# Editing a minibinder against a NifB/NifX family protein

The target is a NifB/NifX family molybdenum-iron cluster-binding protein from Sedimentibacter, or possibly one domain of it.

Target sequence: MKIALPAGEKNMNSDVYESYGRSPYIFMYNSVTKESEFLDNSAVLNQGAAGIRVSQVVADNGVKVLIAPRCGENAQKILNNAEVLIYQSVPGTLQHNINEYFSDNLKLLNDFHPGFHGK

Starting binder sequence: SDEASPEETARDKAALARYLRAQGLGERARWLERLSEMPPAERLDFLRMLDRYVKHQRELPERERRYLRRRIRRLRRAARA

This is the structural model for those sequences.
Amino acid sequence: MKIALPAGEKNMNSDVYESYGRSPYIFMYNSVTKESEFLDNSAVLNQGAAGIRVSQVVADNGVKVLIAPRCGENAQKILNNAEVLIYQSVPGTLQHNINEYFSDNLKLLNDFHPGFHGK
Amino acid sequence: SDEASPEETARDKAALARYLRAQGLGERARWLERLSEMPPAERLDFLRMLDRYVKHQRELPERERRYLRRRIRRLRRAARA
Repeated sequence: MKIALPAGEKNMNSDVYESYGRSPYIFMYNSVTKESEFLDNSAVLNQGAAGIRVSQVVADNGVKVLIAPRCGENAQKILNNAEVLIYQSVPGTLQHNINEYFSDNLKLLNDFHPGFHGK
Repeated sequence: SDEASPEETARDKAALARYLRAQGLGERARWLERLSEMPPAERLDFLRMLDRYVKHQRELPERERRYLRRRIRRLRRAARA
């Protein structure tokens, strides 16, 4: 599965970027092949609706899991439509957060509301 | 060792796929129904991701969460064979 994290630098040992929607790079990690890459997102940073644009890039790249500090409502709508699971990052590096994800230490942020029919 | 029958495997996939569709995860449900078409490493990776997802479903009653996770565990054992 492809996992994405917002990054301020092209370095796995840099911290997860605080503002998902304004991230200069998106770090992509494949949990099966262990291959990784950084997508340059800097060209869209000063455009309106930056969080929406970043979320479309994430979805279009076949990402299945996003690890980010927070995700705005409009970005979450796009990611939910693409069935991207969103986990809340913790303070620390891209590598640390990937390790925390695999250790089940991150909270899920998406609220898909299970098909529960309350009365 | 007690291997899951094809019928038991199909029931596990159907129950999990129904749940995933109810969650708005139709693409994941489709991948689950076609699990045998995945390479083995991708099957295990996918099933671990589903287990993690189900584990975090706080509005799901604990009994139902355990039930779904037991089905995933059976599928993971079959995928290792």

All structures here are predicted, and every verdict on binding is computed from them rather than measured.

## The edges near the target's Asp104 and Glu83

The first mutant carries p.Lys55Arg, in binder helix 3, where the lysine forms a salt bridge with the target's Asp104. Computed binding goes down sharply, and the starting design remains the incumbent. The mutant cannot be placed reliably on the target. Since arginine keeps the positive charge, the problem may be its longer reach or its broad, flat tip.

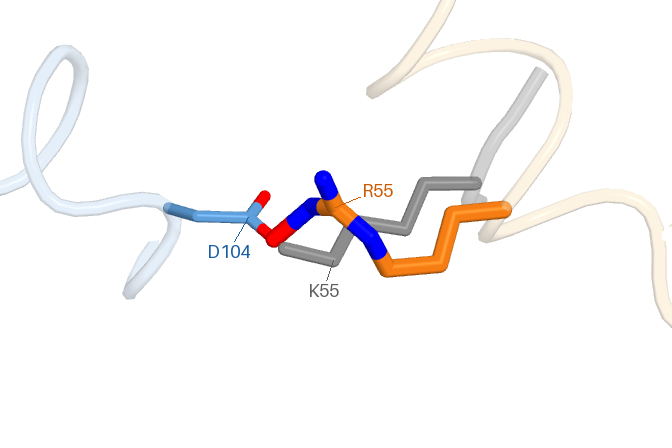
The p.Lys55Arg edit beside target Asp104, with the old side chain in gray, the new one in orange and target residues in blue. In every panel, a dashed line is a polar contact in that particular model; the text goes by what most predictions agree on, which may be fewer bonds.

Binder Leu25 sits in the loop before helix 2, resting against the target's Glu83 and Phe112. With p.Leu25Ile, the predicted effect is strongly negative, and the binder's position becomes uncertain. Isoleucine is just as hydrophobic as leucine but branches closer to the backbone, which may spoil either the fit or the shape of the loop.

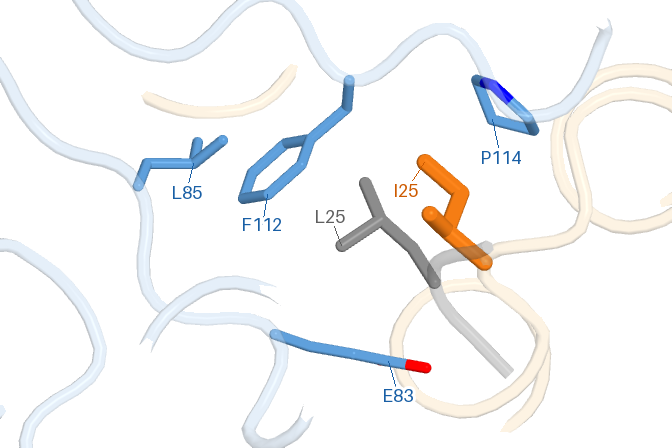
The p.Leu25Ile edit with target Glu83, Leu85, Phe112 and Pro114.

The edit p.Arg18Ala shortens a helix 1 residue that has no lasting contact with the target. The modelled interaction gets much weaker, and no dependable complex emerges. Contacts do not explain this, though the arginine might support the binder's own fold.

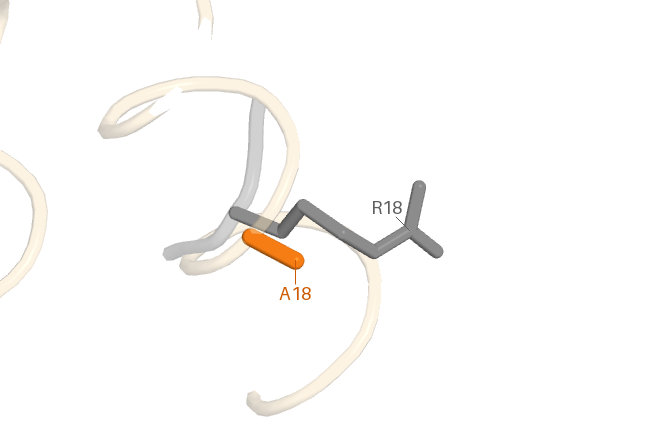
The p.Arg18Ala edit, with no target residue near enough to be drawn.

## Binder helices 2 and 3 across the target's face

One mutant combines p.Arg28Met, p.Asp45Arg and p.Tyr53Phe. In helix 2, Arg28 hydrogen-bonds with the target's Lys64 and Glu83 and lies against its Lys64 and Leu85. In helix 3, Asp45 hydrogen-bonds to target Ser31 and the Met1 backbone and touches Val32, while Tyr53 covers target Leu85 and Leu108. The combination is computed to be highly unfavorable. Its placement is unresolved, and with three sites disturbed, including a charge reversal, no single edit can be blamed.

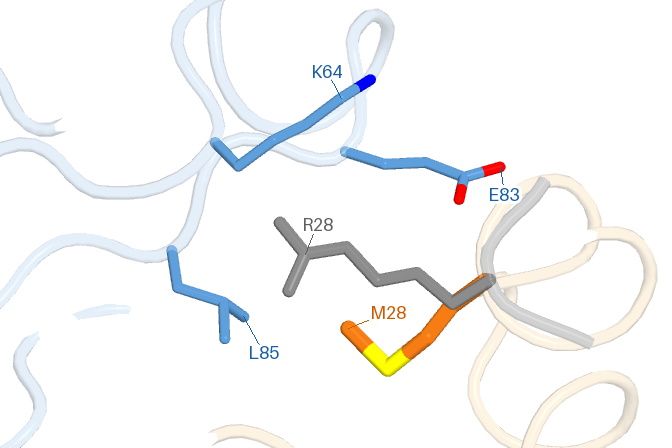
The p.Arg28Met edit, laid onto the earlier design's pose, with target Lys64, Glu83 and Leu85.

Next come p.Ala22Gln, p.Gly26His and p.Glu42Tyr together. Binder Ala22, in helix 1, grazes the target's His113 and Pro114. Gly26, in helix 2, makes a backbone hydrogen bond to target Glu83, and Glu42, in helix 3, leans on target Val32. This mutant is far inferior by the score and has no trustworthy docked arrangement. All three side chains grow, so crowding is plausible, as is the loss of glycine's backbone freedom.

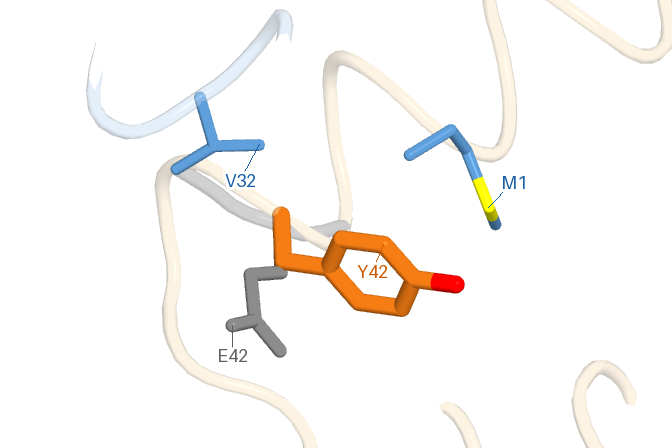
The p.Glu42Tyr edit, laid onto the earlier design's pose, with target Met1 and Val32.

On its own, p.Tyr53Phe removes only the hydroxyl from the binder ring that covers target Leu85 and Leu108. Computed binding goes down, and the model no longer settles on a placement. Phenylalanine would normally suit two leucines, and the hydroxyl has no identified hydrogen bond to the target, so the contacts leave this loss unexplained.

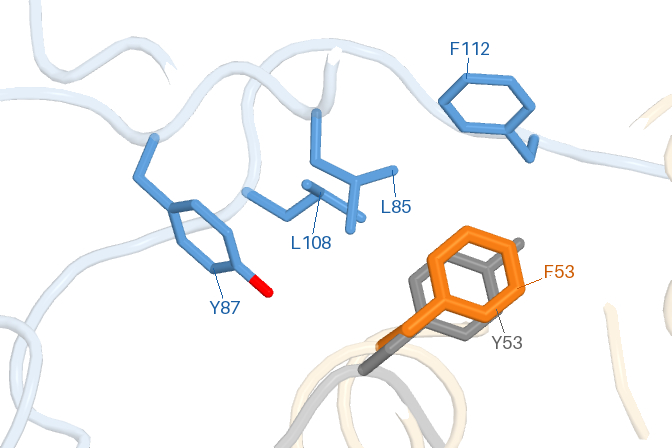
The p.Tyr53Phe edit with target Leu85, Tyr87, Leu108 and Phe112.

Pairing p.Tyr53Val with p.Lys55Arg alters both that leucine contact and the salt bridge to target Asp104. The predicted effect is large and negative, with no credible complex. Valine probably covers less surface than tyrosine, but the arginine edit does comparable damage alone, so the cost of valine is unknown.

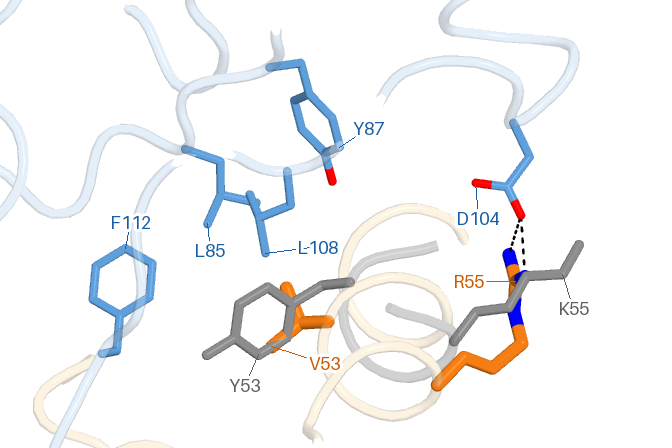
The p.Tyr53Val and p.Lys55Arg edits with target Leu85, Tyr87, Asp104, Leu108 and Phe112.

The edit p.Asp45Asn neutralizes the binder side chain that hydrogen-bonds to target Ser31 and the Met1 backbone, next to Val32. The modelled interaction becomes far weaker, and the docking is uncertain. Asparagine has nearly the same shape but replaces an acceptor oxygen with a donor group, which suggests that this site needs the full carboxylate. The starting design is still the incumbent.

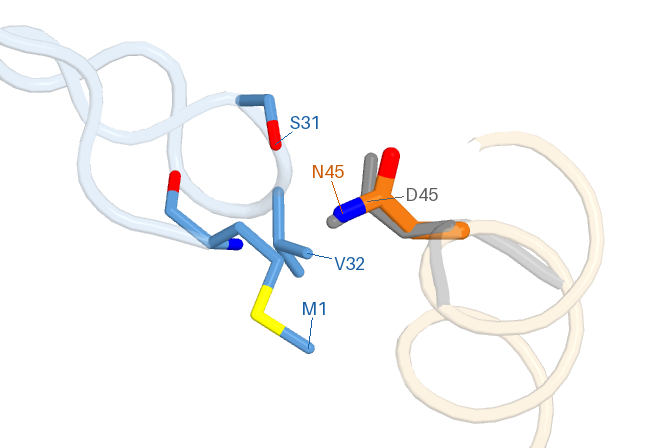
The p.Asp45Asn edit, laid onto the earlier design's pose, with target Met1, Ser31 and Val32.

## Around the target's Lys64 and Glu83

Two edits arrive together in p.Arg28Leu and p.Glu59Asn. Binder Arg28 lies against target Lys64 and Leu85 and hydrogen-bonds with Lys64 and Glu83, whereas Glu59, in the loop after helix 3, has no regular partner. Computed binding goes up, and this mutant becomes the incumbent.

Leu28 keeps only the backbone hydrogen bond to target Glu83, and Asn59 brushes target Pro114. Binder Glu27 now rests on target Glu83 but loses a salt bridge to Lys64. Binder Met49 gains contact with target Val65, and binder Arg52 loses one hydrogen bond to target Tyr101. Removing a positive charge beside Lys64 may help, though neither edit is tested alone.

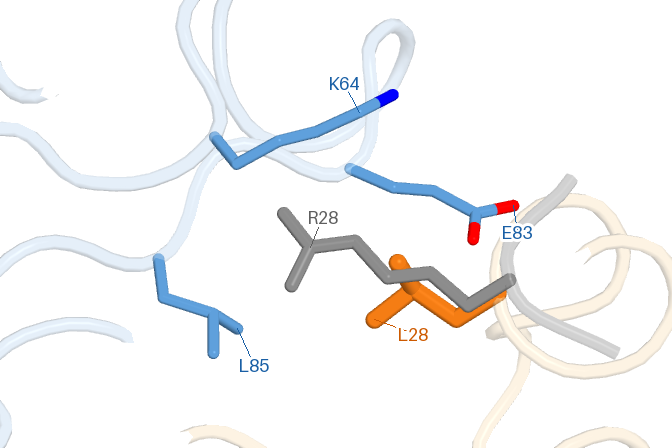
The p.Arg28Leu edit with target Lys64, Glu83 and Leu85.

The following mutant adds p.Gln23Arg and p.Trp31Arg. Binder Gln23 skims the target's Phe112, His113 and Pro114, and binder Trp31, in helix 2, lies against target Lys64. The pair is computed to be unfavorable and is dropped. Arg23 gains a salt bridge to target Asp111 and a hydrogen bond to the Phe112 backbone, but Arg31 puts a positive charge near Lys64. That repulsion, with the loss of the tryptophan's surface, may outweigh the new bonds.

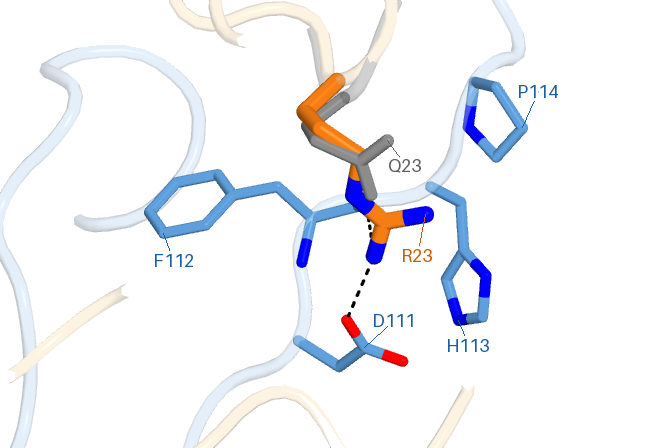
The p.Gln23Arg edit with target Asp111, Phe112, His113 and Pro114.

With p.Glu27Arg, the charge is reversed on a helix 2 residue that touches target Glu83 and hydrogen-bonds to it through the backbone. The result is far inferior to the incumbent by the score. Arg27 keeps both contacts without adding a salt bridge. Farther away, binder Lys55 stops pressing on target Asp104, and binder His56 loses its hydrogen bond to the target's Leu106 backbone. The binder may shift as a whole in this background, since the local contacts offer no explanation.

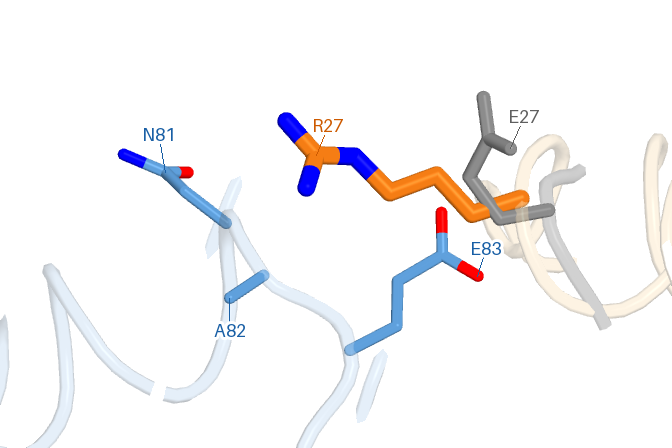
The p.Glu27Arg edit with target Asn81, Ala82 and Glu83.

Binder Phe46, in helix 3, only just reaches target Met1, and p.Phe46Trp enlarges its ring. The modelled interaction gets weaker. Trp46 meets target Lys64, but binder Arg52 and Lys55 lose their snug fit against target Tyr101 and Asp104, respectively, and the His56 bond to target Leu106 disappears. The bulkier ring may lever the far end of the helix away.

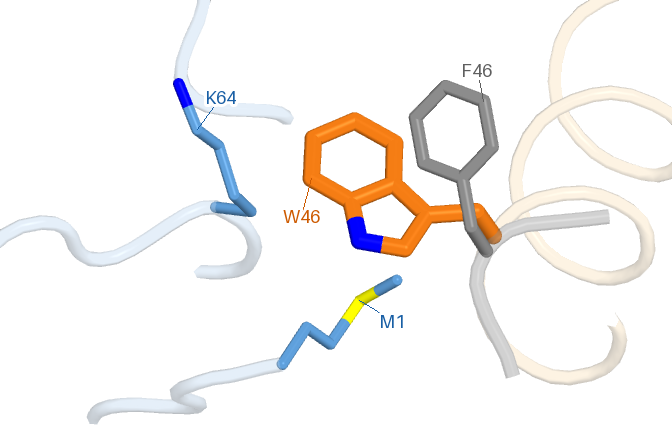
The p.Phe46Trp edit with target Met1 and Lys64.

## Helix 3 along the target's strands and Tyr101

The edits p.Glu42Asp, p.Met49Arg and p.Tyr53Leu all fall on helix 3. Glu42 touches target Val32, Met49 nestles against target Met1, Val65 and Leu85, and Tyr53 covers target Leu85 and Leu108. Computed binding falls steeply, leaving no reliable placement. Pushing a charged arginine into the hydrophobic surroundings of Met49 is a likely cost, although the other two edits could contribute.

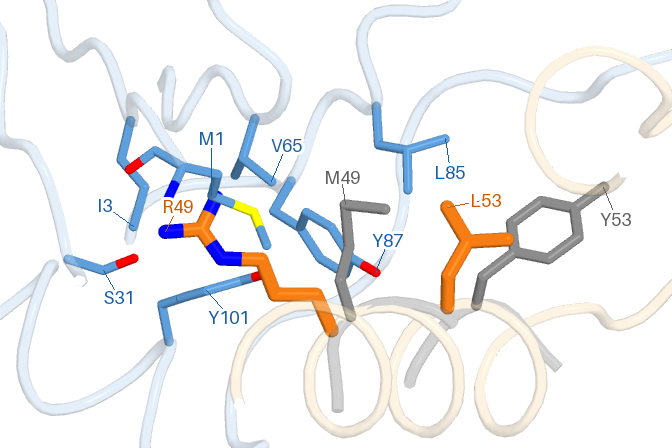
The p.Met49Arg and p.Tyr53Leu edits, laid onto the earlier design's pose, with target residues including Met1, Val65, Leu85 and Tyr87.

Another mutant combines p.Ala22Thr, p.Met49His and p.His56Ile. Binder Ala22 lightly meets target His113, Pro114 and Gly115, and Met49 occupies the Met1, Val65 and Leu85 patch. Binder His56 hydrogen-bonds to the target's Leu106 backbone and touches Leu108. The predicted effect is heavily negative, and the complex is poorly defined. Histidine is more polar and less pliable than methionine, and an isoleucine side chain cannot hydrogen-bond, so there are at least two possible causes.

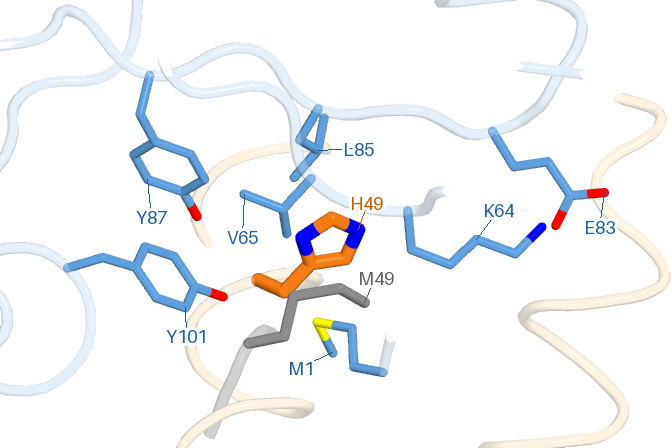
The p.Met49His edit with target residues including Met1, Val65, Leu85 and Tyr87.

Binder Arg52 lies against target Tyr101 and Asp104, hydrogen-bonding to the backbone of the former and forming a salt bridge with the latter. Under p.Arg52Lys, computed binding is essentially unchanged, and the incumbent stays. Lys52 preserves these interactions and also reaches target Phe102, as does binder Arg48, while binder Lys55 sits less closely on Asp104. Arginine's particular tip seems dispensable here.

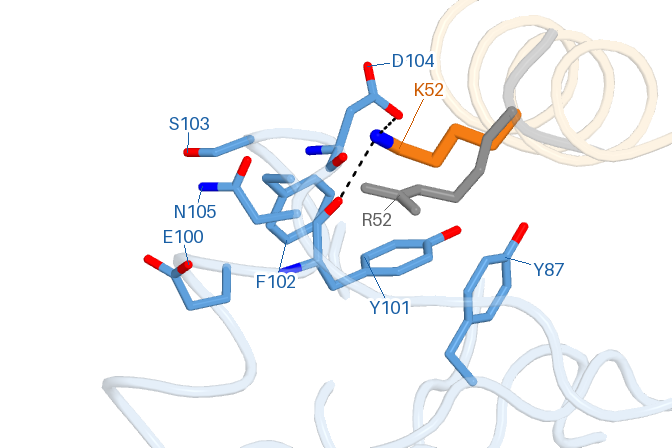
The p.Arg52Lys edit with target residues including Tyr87, Tyr101, Phe102 and Asp104.

The pair p.Glu42Gln and p.Arg52Asn neutralizes the binder residue on target Val32 and the one spanning target Tyr101 and Asp104. It is computed to be very unfavorable, with no convincing docked structure. A short, polar asparagine may offer neither a salt bridge nor much hydrophobic surface, but its effect cannot be separated from that of Gln42.

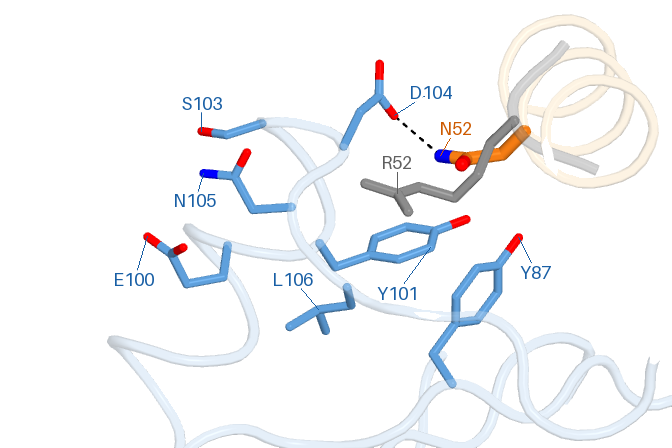
The p.Arg52Asn edit with target residues including Tyr87, Tyr101, Asp104 and Leu106.

Three familiar binder sites change in p.Leu25Val, p.Asp45Thr and p.Lys55Arg. Leu25 rests on target Glu83 and Phe112, Asp45 bonds to target Met1 and Ser31 beside Val32, and Lys55 pairs with target Asp104. The modelled interaction weakens greatly, and the binder's location is again in doubt. Each position has already proved sensitive to a single edit, so any or all could be responsible.

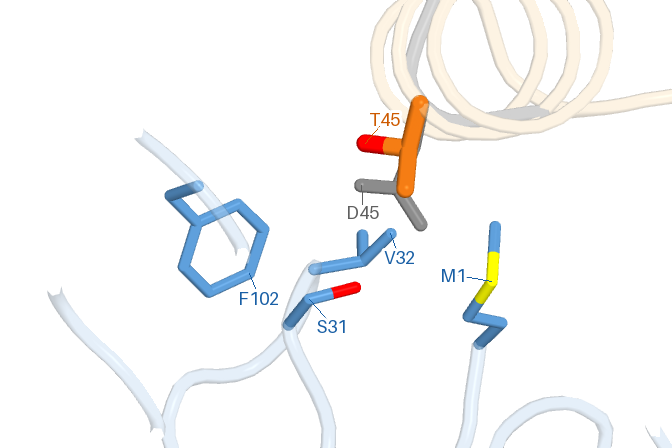
The p.Asp45Thr edit, laid onto the earlier design's pose, with target Met1, Ser31, Val32 and Phe102.

The single edit p.Arg52Ile puts a hydrocarbon side chain where the binder has a salt bridge to target Asp104 and a hydrogen bond to the Tyr101 backbone. The predicted effect is positive, and the mutant takes over as the incumbent.

Ile52 gives up both polar interactions and settles against the target's Tyr87, Tyr101 and Phe102. Binder Arg48 also gains contact with target Phe102, binder His56 meets target Asp104, and the backbones of binder Gln23 and target His113 form a hydrogen bond. The three aromatic rings appear to reward hydrophobic surface more than charge. That would also fit the tolerance of lysine, with its long hydrocarbon stem, and the poor showing of the asparagine mutant.

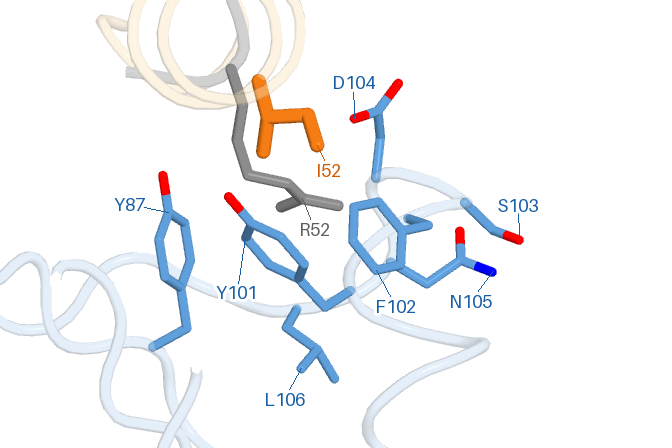
The p.Arg52Ile edit with target residues including Tyr87, Tyr101, Phe102 and Asp104.

## The rim at the target's Glu83 and Asp111

This mutant brings together p.Glu27Arg, p.Gln57Lys and p.Arg58Pro. Binder Glu27 touches target Glu83 and bonds to it through the backbone. In the loop after helix 3, Gln57 grazes target Leu108 and Arg58 has no persistent contact. The mutant is superior by the score and becomes the incumbent.

Arg27 makes the same contacts as the glutamate did. Lys57 forms a salt bridge with target Asp111, Pro58 brushes target Leu108 and Asp111, and binder Tyr53 gains a backbone hydrogen bond to target Tyr87. The new bridge and a stiffer loop are plausible contributors, but no edit is isolated. Because p.Glu27Arg alone is strongly unfavorable in the earlier background, it may be helping, harmless or merely offset here.

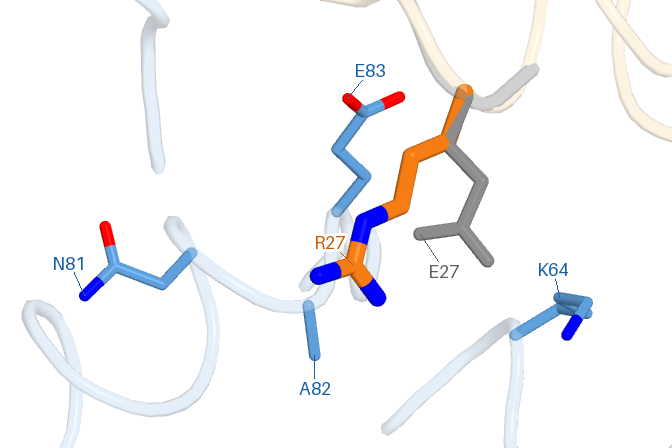
The p.Glu27Arg edit with target Lys64, Asn81, Ala82 and Glu83.

## The whole interface

That mutant is the best design overall, carrying p.Glu27Arg, p.Arg28Leu, p.Arg52Ile, p.Gln57Lys, p.Arg58Pro and p.Glu59Asn. Its computed binding is far stronger than that of the starting design, and its interface is predicted with confidence.

Final binder sequence: SDEASPEETARDKAALARYLRAQGLGRLARWLERLSEMPPAERLDFLRMLDIYVKHKPNLPERERRYLRRRIRRLRRAARA

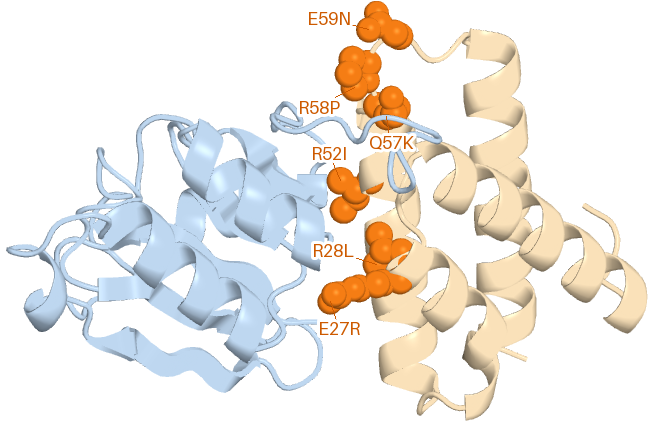
The final complex, with the target in pale blue, the binder in pale orange and side chains that differ from the start as orange spheres.

The predictions favor a hydrophobic center on binder helix 3. Met49 lies on target Met1, Val65 and Leu85, Ile52 meets target Tyr87, Tyr101 and Phe102, and Tyr53 covers target Leu85 and Leu108. The preference for isoleucine over arginine at 52, and for tyrosine over phenylalanine at 53, rests on single edits. The case for methionine at 49 comes only from combined ones.

Around that center, the models favor aspartate at binder position 45 for target Met1 and Ser31, lysine at 55 for target Asp104, and leucine at 25 for target Glu83 and Phe112. Binder residues 26 to 28 hold target Glu83 through their backbones. With less certainty, the predictions also support uncharged residues at 28 and 31 near target Lys64, histidine at 56 for the target's Leu106 backbone, and lysine at 57 for target Asp111.

The changes they disfavor include extra bulk at binder position 46, alanine in place of Arg18 and, probably, polar residues at 49 or positive charge beside target Lys64. They also argue against seemingly conservative swaps at binder positions 25, 45, 53 and 55, where even a close chemical relative lowers predicted binding.